The target is a type II toxin-antitoxin system VapC family toxin from Longimicrobium sp.

Target sequence: MPLFLDACALAKRYLHEGESTRKMREITGRFERWGGFVVSSLIEPEVISALGKYARTKSPHQEHYYHLHPRVVDSFRRDLSRPAFTIIPVTDEEIEAAADLLKAHPEFAIGAADAIHLATALALSAQGQAQAPLVFVTADKGLAAAAREKGLPVFNPLYEGPEELEKIANTGS

Starting minibinder sequence: MKDKDVVLLKDNDGRDIIVEVNKNLTAEEIYEIAKKDFGKDLDSDEVKDRNLKVLKEALKELQ

A model of the two together, with the target as the first chain:
């Protein structure tokens, strides 16, 4: 049961955001249990941007976050290079699928990047990947709702605990 | 605001993580909150001494 991660969920591993950080750390520390992680290649600039925003918002000292940001970015990039991560490139086909998704669903309160993540996950799910379903992991309420509407199992670390992933894994068998 | 800031701590695997500091807390109290939020990735005694030193220096800067 591979986990498809969006940027807001994955960034929580490196940020002090309470229980959602703990949940994401616990989940990602157990990658062998889930069969690995899948991400769009878009996730790298998105997470780097989120790490920068957090530092700018939380530090009163501009020079502080200029020193902090590159180091935490290096740690993230080191993790992303591990074999546990499968990185799906953003191609013209993925962009077109995301645009078609937004055209078909004007009611989805999601942005362009969210639509690329969702379209990528839907394409992988349609290929009949793995013995257990691909689980879409996001901390964005609108994207979680859109993914559920399209029939993906969803884990949102803001509202759910790791035990919910265990239930999905057991039900899918 | 001069009461709060962020610092980098190291997790058990040597990765940098961003942690909030607040001058109303001791370094030990801040670290216990960080351990709660980062879980097993901060439970090693080896990283604890380095992280507490970083937190104590950050708290001095907030004085």
């Amino acid at each position: 049961m591979p986990l498809f991660l969006d940027a807001c969920a994955l960034a929580k591993r490196y940020l002090h955001e309470g229980e959602s950080t703990r949940k994401m750390r616990e989940i990602t520390g157990r990658f062998e249990r889930w069969g690995g992680f899948v991400v769009s290649s878009l996730i790298e600039p998105e997470v780097i941007s989120a790490l920068g925003k957090y530092a700018r918002t939380k530090s009163p000292h501009q020079e502080h976050y200029y020193h902090l940001h590159p180091r935490v970015v290096d740690s993230f990039r080191r993790d992303l290079s591990r074999p546990a991560f499968t990185i799906i490139p953003v191609t013209d086909e993925e962009i077109e699928a995301a645009a078609d998704l937004l055209k078909a669903h004007p009611e989805f309160a999601i942005g362009a990047a969210d639509a690329i993540h969702l379209a990528t996950a839907l394409a992988l799910s349609a290929q009949g990947q793995a013995q257990a379903p691909l689980v879409f992991v996001t901390a964005d309420k609108g994207l979680a709702a859109a993914a559920r509407e399209k029939g993906l199992p969803v884990f949102n670390p803001l509202y759910e605990g790791p035990e919910e992933l265990e239930k999905i894994a057991n039900t899918g068998s | 605001m001069k009461d709060k800031d962020v610092v980098l701590l190291k997790d058990n695997d040597g990765r940098d993580i961003i942690v909030e500091v607040n001058k109303n807390l001791t370094a030990e109290e801040i670290y216990e909150i960080a351990k709660k939020d980062f879980g097993k990735d901060l439970d090693s005694d080896e990283v604890k001494d380095r992280n507490l030193k970083v937190l104590k220096e950050a708290l001095k800067e907030l004085q």

All structures here are computer models, and every effect on binding is predicted from them rather than measured.

## Candidate 1

What does D41Y, in a binder loop, do to the starting baseline?

Predicted binding is reduced. Binder D41 rests against target R25 and forms a salt bridge with it. Tyrosine is neutral, so losing that charge pairing is a likely cause, although the mutant cannot be placed reliably on the target.

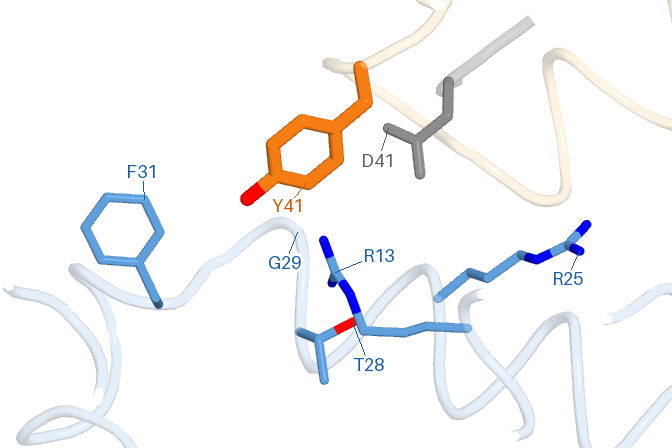
Binder mutation D41Y, with the old side chain in gray, the new one in orange and target residues, including R13 and R25, in blue. Only one of the repeated predictions is pictured each time, with dashes for its possible hydrogen bonds; only those that persist from model to model count as bonds in the text.

## Candidate 2

How does the conservative pair V6I+L8V fare in the binder's first strand?

It is computed to be unfavorable. Binder V6 lies against target K58 and L68, and binder L8 against target L68 and R71. Both positions stay hydrophobic, which suggests a problem of shape, but the new contacts are uncertain and neither mutation can be blamed alone.

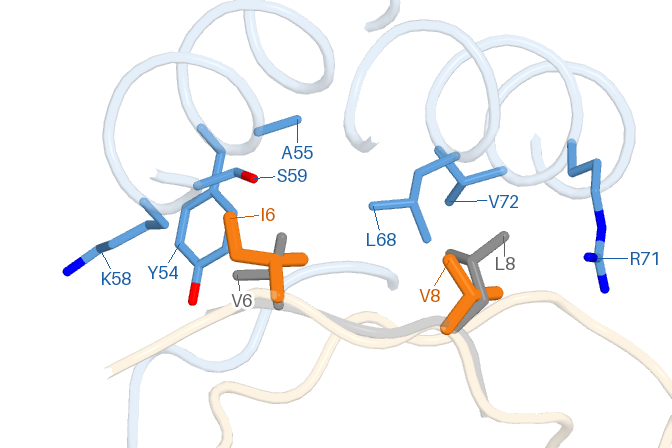
V6I+L8V laid onto the baseline pose, near target K58, L68 and R71.

## Candidate 3

What happens when R15G removes a side chain from the binder's second strand?

Predicted affinity is lower. Binder R15 sits near the like charges of target R13, R78 and R82, but it also contacts target S75 and makes a salt bridge with target D79. Glycine gives up the attraction along with the repulsion and may loosen the strand, though there is no dependable pose to confirm this.

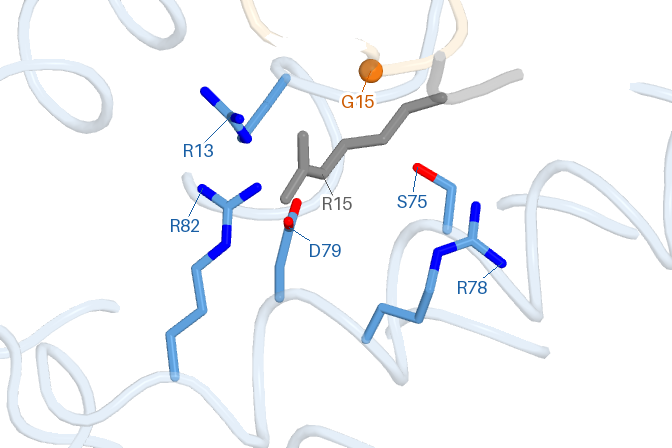
R15G with target R13, S75, R78, D79 and R82.

## Candidate 4

Does the large aromatic side chain of D41W suit the binder loop?

This candidate is expected to be a weaker binder, and its placement is uncertain. Tryptophan, like tyrosine, cannot keep the salt bridge to target R25. Together, the two results suggest that negative charge matters more here than added surface.

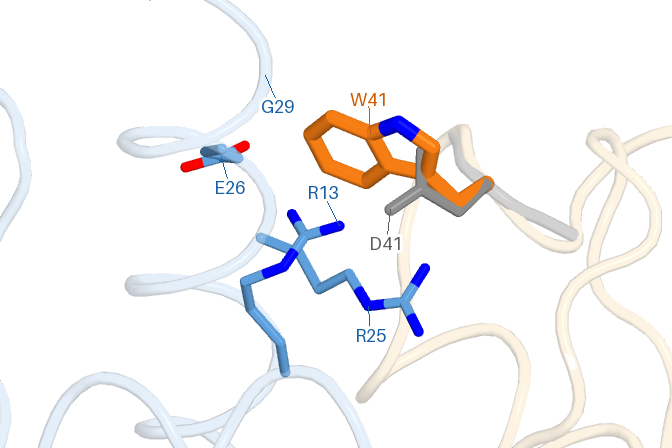
D41W with target R13, R25, E26 and G29.

## Candidate 5

What is the effect of I18W+E20R in the binder's second strand?

The modelled interface deteriorates, leaving no clear pose. In the baseline, binder I18 nestles against target L15, Y54 and V72, and its backbone hydrogen-bonds to that of target Y14 and H16. Binder E20 forms a salt bridge with target K58. Tryptophan may crowd the backbone pairing and arginine may repel the lysine, but their effects cannot be separated.

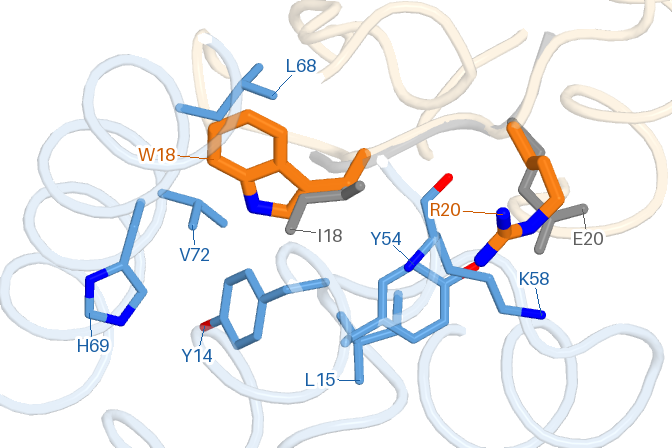
I18W+E20R laid onto the baseline pose, near target L15, Y54, K58 and V72.

## Candidate 6

How does the binder's first strand take the extra bulk of L8W?

Predicted binding is reduced. The leucine already reaches target L68 and R71, so a much larger ring system may not fit against that helix. Crowding remains an inference, since the tryptophan's contacts are unresolved.

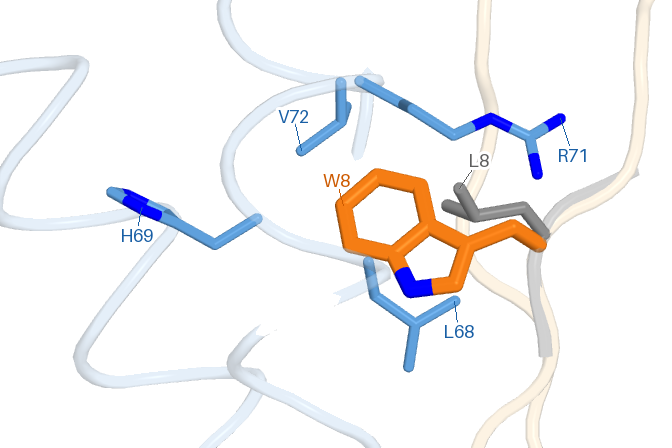
L8W laid onto the baseline pose, near target L68, R71 and V72.

## Candidate 7

What follows from D37A in the binder's first helix?

The mutation is computed to be unfavorable. Binder D37 hydrogen-bonds to target H16, touches target G18 and shares a backbone hydrogen bond with target R22. No trustworthy pose emerges for alanine, but its methyl group cannot hydrogen-bond, which plausibly explains the loss.

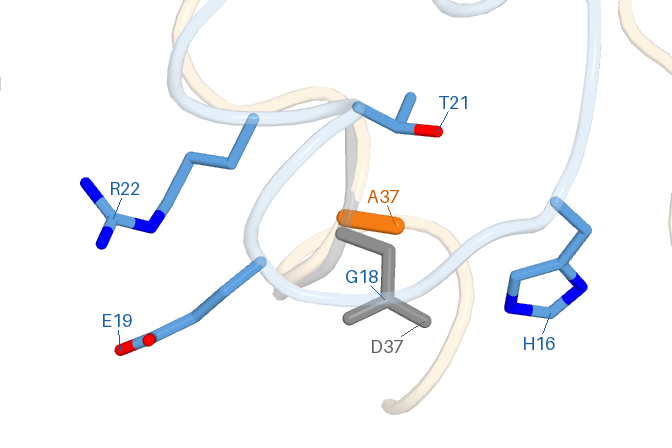
D37A laid onto the baseline pose, near target H16, G18 and R22.

## Candidate 8

How does D11W, in the binder's first strand, compare with the baseline?

Its predicted affinity is lower. Binder D11, like D41, forms a salt bridge with target R25. Where the tryptophan would settle is unclear, but the result again suggests that this arginine favors acidic partners over aromatic ones.

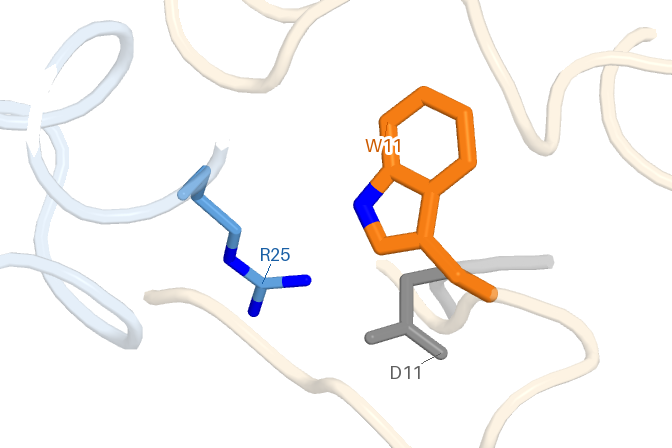
D11W laid onto the baseline pose, beside target R25.

## Candidate 9

What does lengthening a second-strand side chain with V19L do?

Predicted binding is essentially unchanged, so the baseline stays. Binder V19 only grazes target H16 and probably has little to lose. The leucine variant has no reliable pose, so its contacts offer no further explanation.

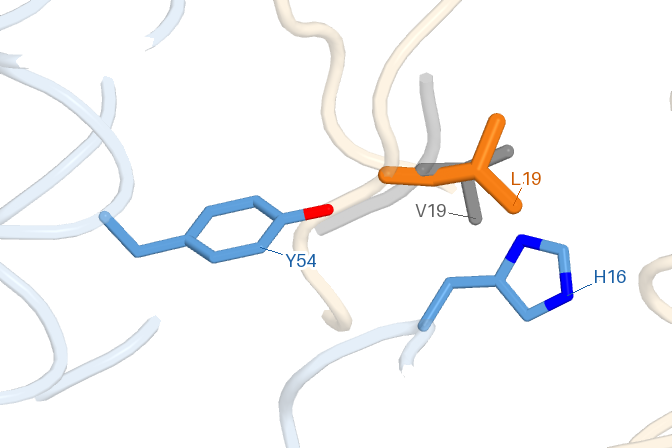
V19L with target H16 and Y54.

## Candidate 10

What if I18K+E20K places lysines along the binder's second strand?

A weaker binder is expected. The first mutation puts a charge where isoleucine meets the largely nonpolar target L15, Y54 and V72. The second turns the partner of target K58 into a like charge. Either could be responsible, and the new arrangement is uncertain.

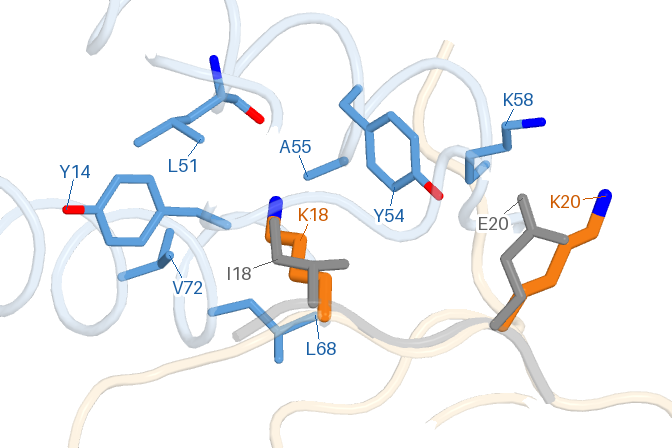
I18K+E20K laid onto the baseline pose, near target Y54, K58 and V72.

## Candidate 11

How does V7E+L8Y fare in the binder's first strand?

The modelled interface deteriorates and has no well-defined pose. Binder V7 only brushes target L68, while binder L8 lies against target L68 and R71. Tyrosine may be too bulky, as suggested for tryptophan, but replacing the strand-favoring valine with glutamate could also contribute.

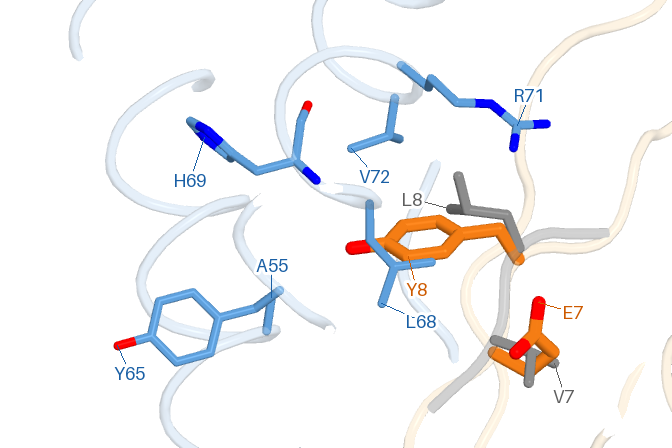
V7E+L8Y laid onto the baseline pose, near target L68, R71 and V72.

## Candidate 12

What comes of V6I+I33D, which changes the binder's first strand and first helix together?

Predicted binding is improved, and this becomes the baseline. Binder I6 keeps valine's contacts with target K58 and L68 and also reaches target A55 and S59. Where binder I33 hardly meets target H16, D33 rests against it and forms a hydrogen bond. Nearby, binder D37 gains a hydrogen bond to the backbone of target G18 and a contact with target T21.

Fuller packing and a polar partner for the histidine could both help, so neither mutation gets sole credit. V6I also appears in candidate 2, which casts suspicion on L8V there without isolating it.

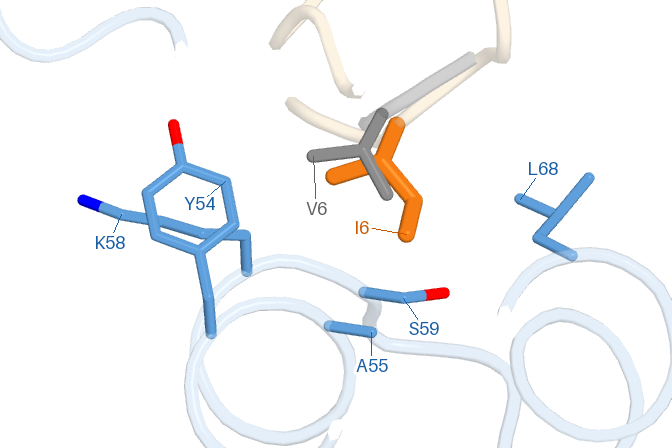
V6I with target A55, K58, S59 and L68.

## Candidate 13

With V6I+I33D in place, what does trimming the first strand with L8A do?

Predicted affinity is higher, and L8A is carried forward. Alanine only skims target L68 and R71, which leucine presses against. Elsewhere, binder R15 regains a contact with target S75 that the previous step had lost, and moves away from target R13 and R25 but closer to target R78.

A minimal side chain may let the strands settle more comfortably, consistent with the results for tryptophan and tyrosine. Size may not be everything, since the candidate with the smallish but branched valine is also computed to be unfavorable.

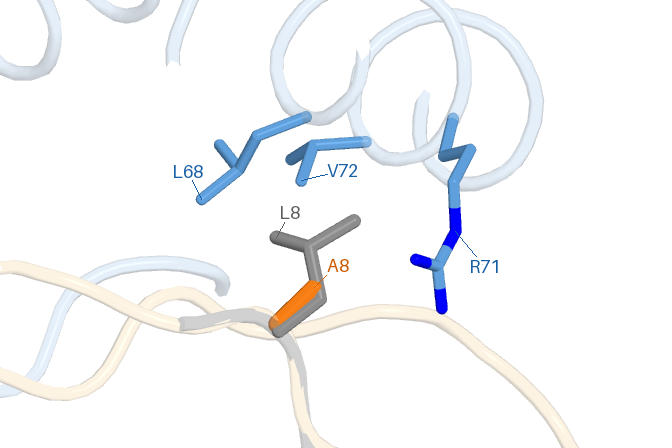
L8A with target L68, R71 and V72.

## Candidate 14

How does the binder's second strand respond to D16Y?

Predicted binding is about the same, and the mutation is not kept. Both residues lie against target R71 and V72 and make a backbone hydrogen bond to target S75. Tyrosine gives up the salt bridge to target R71, but binder K10 also ceases to sit near that like charge, so the changes may offset each other.

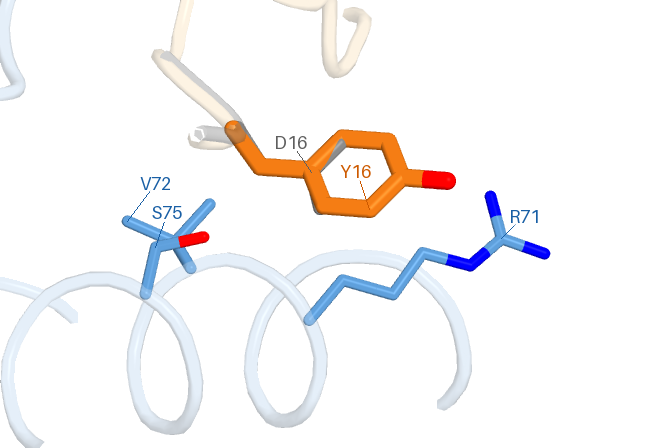
D16Y with target R71, V72 and S75.

## Candidate 15

What happens when I18L swaps one isomer for another in the second strand?

The modelled interface improves, and I18L joins the baseline. Leucine preserves the backbone pairing with target Y14 and H16 and the packing against target L15, Y54 and V72. It drops a contact that isoleucine has with target L68, and losses elsewhere include the hydrogen bond from binder D33 to target H16.

These contacts do not explain the gain. Leucine branches farther from the backbone and may simply fit this hydrophobic patch better.

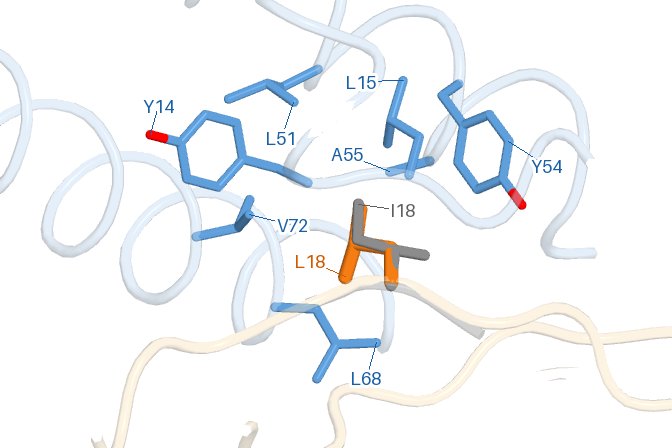
I18L with target Y14, L15, Y54, L68 and V72.

## Candidate 16

What does D16Y do now that the same strand carries I18L?

This time it is computed to be unfavorable. As before, tyrosine keeps the packing and backbone hydrogen bond, while target R71 loses both its salt bridge and its proximity to binder K10. Binder D33 even regains its hydrogen bond to target H16. The contacts leave the different outcome unexplained, but a mutation tolerated in one background evidently need not be in another.

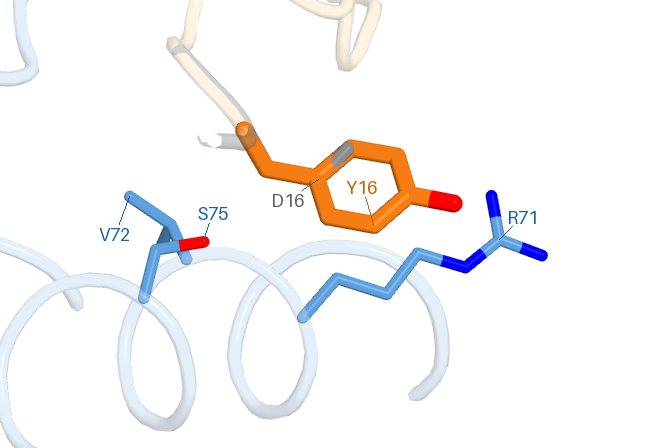
D16Y beside target R71, V72 and S75.

## Candidate 17

What is the effect of adding a hydroxyl with F38Y in the binder's first helix?

Predicted affinity is far lower. Binder F38 fits against target H16, T21 and R25, whereas the tyrosine variant cannot be positioned with confidence. The site may lack room for the hydroxyl, or may bury it without a hydrogen-bond partner.

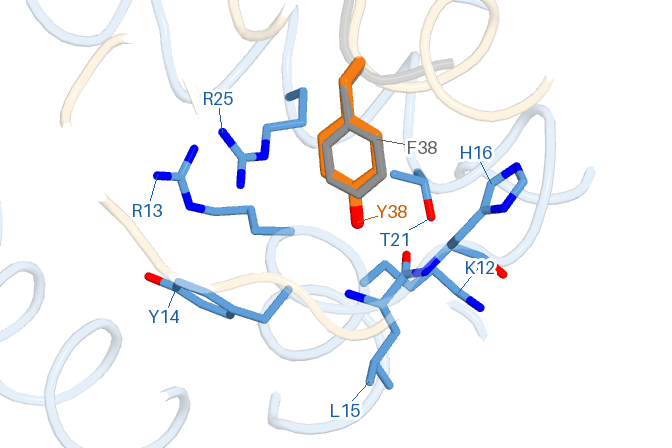
F38Y with target Y14, L15, H16, T21 and R25.

## Candidate 18

How does D5E+D37S fare, with one mutation in the first strand and one in the first helix?

It is expected to be a much weaker binder. Binder D5 hydrogen-bonds to target S59 and H64 and rests on target P60. The longer glutamate keeps the bond to target H64 and touches target Q62, but loses target S59 and P60. Binder K2 also loses target P60, and binder I6 loses target A55.

Binder S37 retains the hydrogen bonds to target H16 and R22 and adds one to the backbone of target G18, but lacks aspartate's charge. The disturbed fit around the target's P60 loop, the missing charge or both could be the cause.

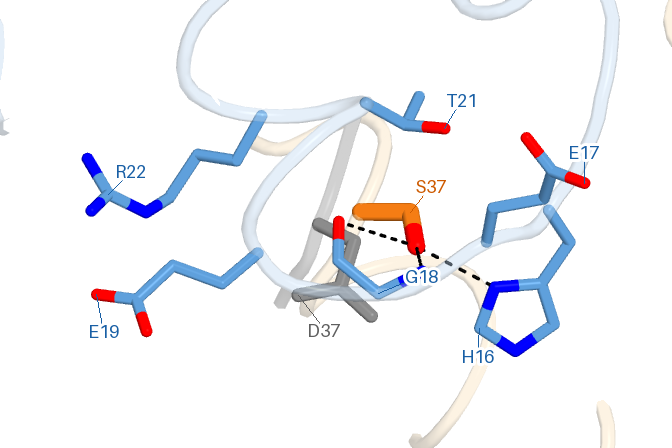
D37S with target H16, G18, T21 and R22.

## Candidate 19

Does the aromatic ring of D37Y suit the binder's first helix?

Predicted binding is reduced, and the baseline stands. Tyrosine keeps the backbone bond to target R22 and adds packing against target E19 and R22, but loses the hydrogen bond to target H16. As with alanine, the result suggests that aspartate's polar, charged group is hard to replace.

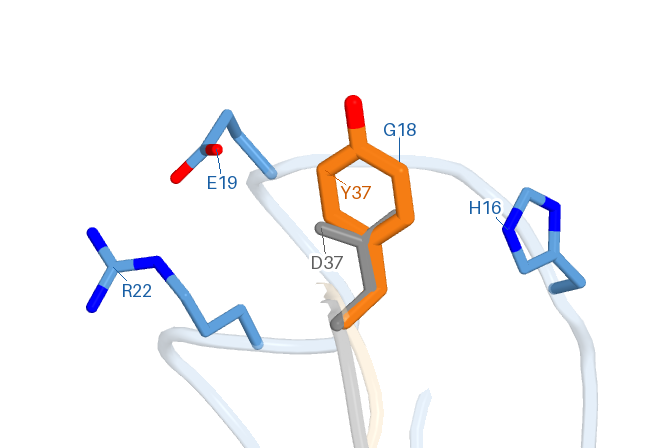
D37Y with target H16, G18, E19 and R22.

## What the predictions favor

The best design overall is candidate 15, which carries V6I+L8A+I18L+I33D and is expected to be a far stronger binder than the start.

Final sequence: MKDKDIVALKDNDGRDILVEVNKNLTAEEIYEDAKKDFGKDLDSDEVKDRNLKVLKEALKELQ

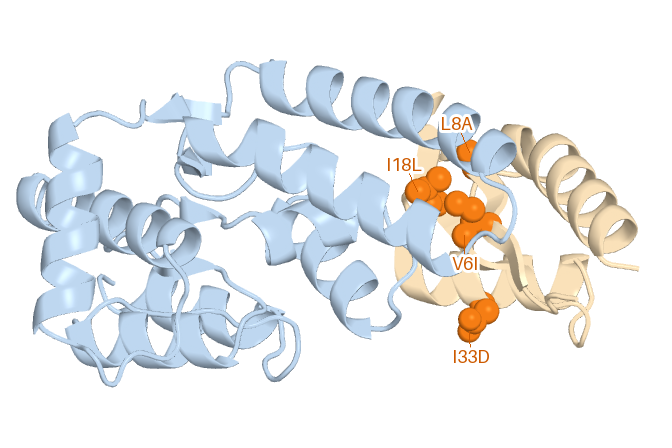
The final complex, with the target in pale blue, the binder in pale orange and the side chains of V6I+L8A+I18L+I33D as orange spheres.

The predictions favor a binder strand that pairs with the backbone at target Y14 and H16 and presents a medium-sized hydrophobic side chain to target L15, Y54 and V72. Leucine does this best among the residues tried at binder position 18. On the neighboring strand, alanine is preferred at position 8. The binder's first helix favors phenylalanine at 38 and aspartate at 37, both against target H16. Binder I6 and D33 are supported as a pair.

Around this core, the target's positive charges are met by acids: binder D11 and D41 with target R25, binder D16 with target R71, and binder E20 with target K58. Binder R15 supplies the reverse pairing with target D79, and the short binder D5 hydrogen-bonds to target S59 and H64. The evidence for binder D5 and E20 comes only from paired mutations.

The predictions argue against aromatic replacements for the acids at binder positions 11, 37 and 41, and less consistently at 16. They also disfavor bulk at 8, glycine at 15, and a large or charged residue at 18 combined with a positive one at 20. The steepest predicted losses come from F38Y and D5E+D37S, so even small chemical changes at those sites call for caution.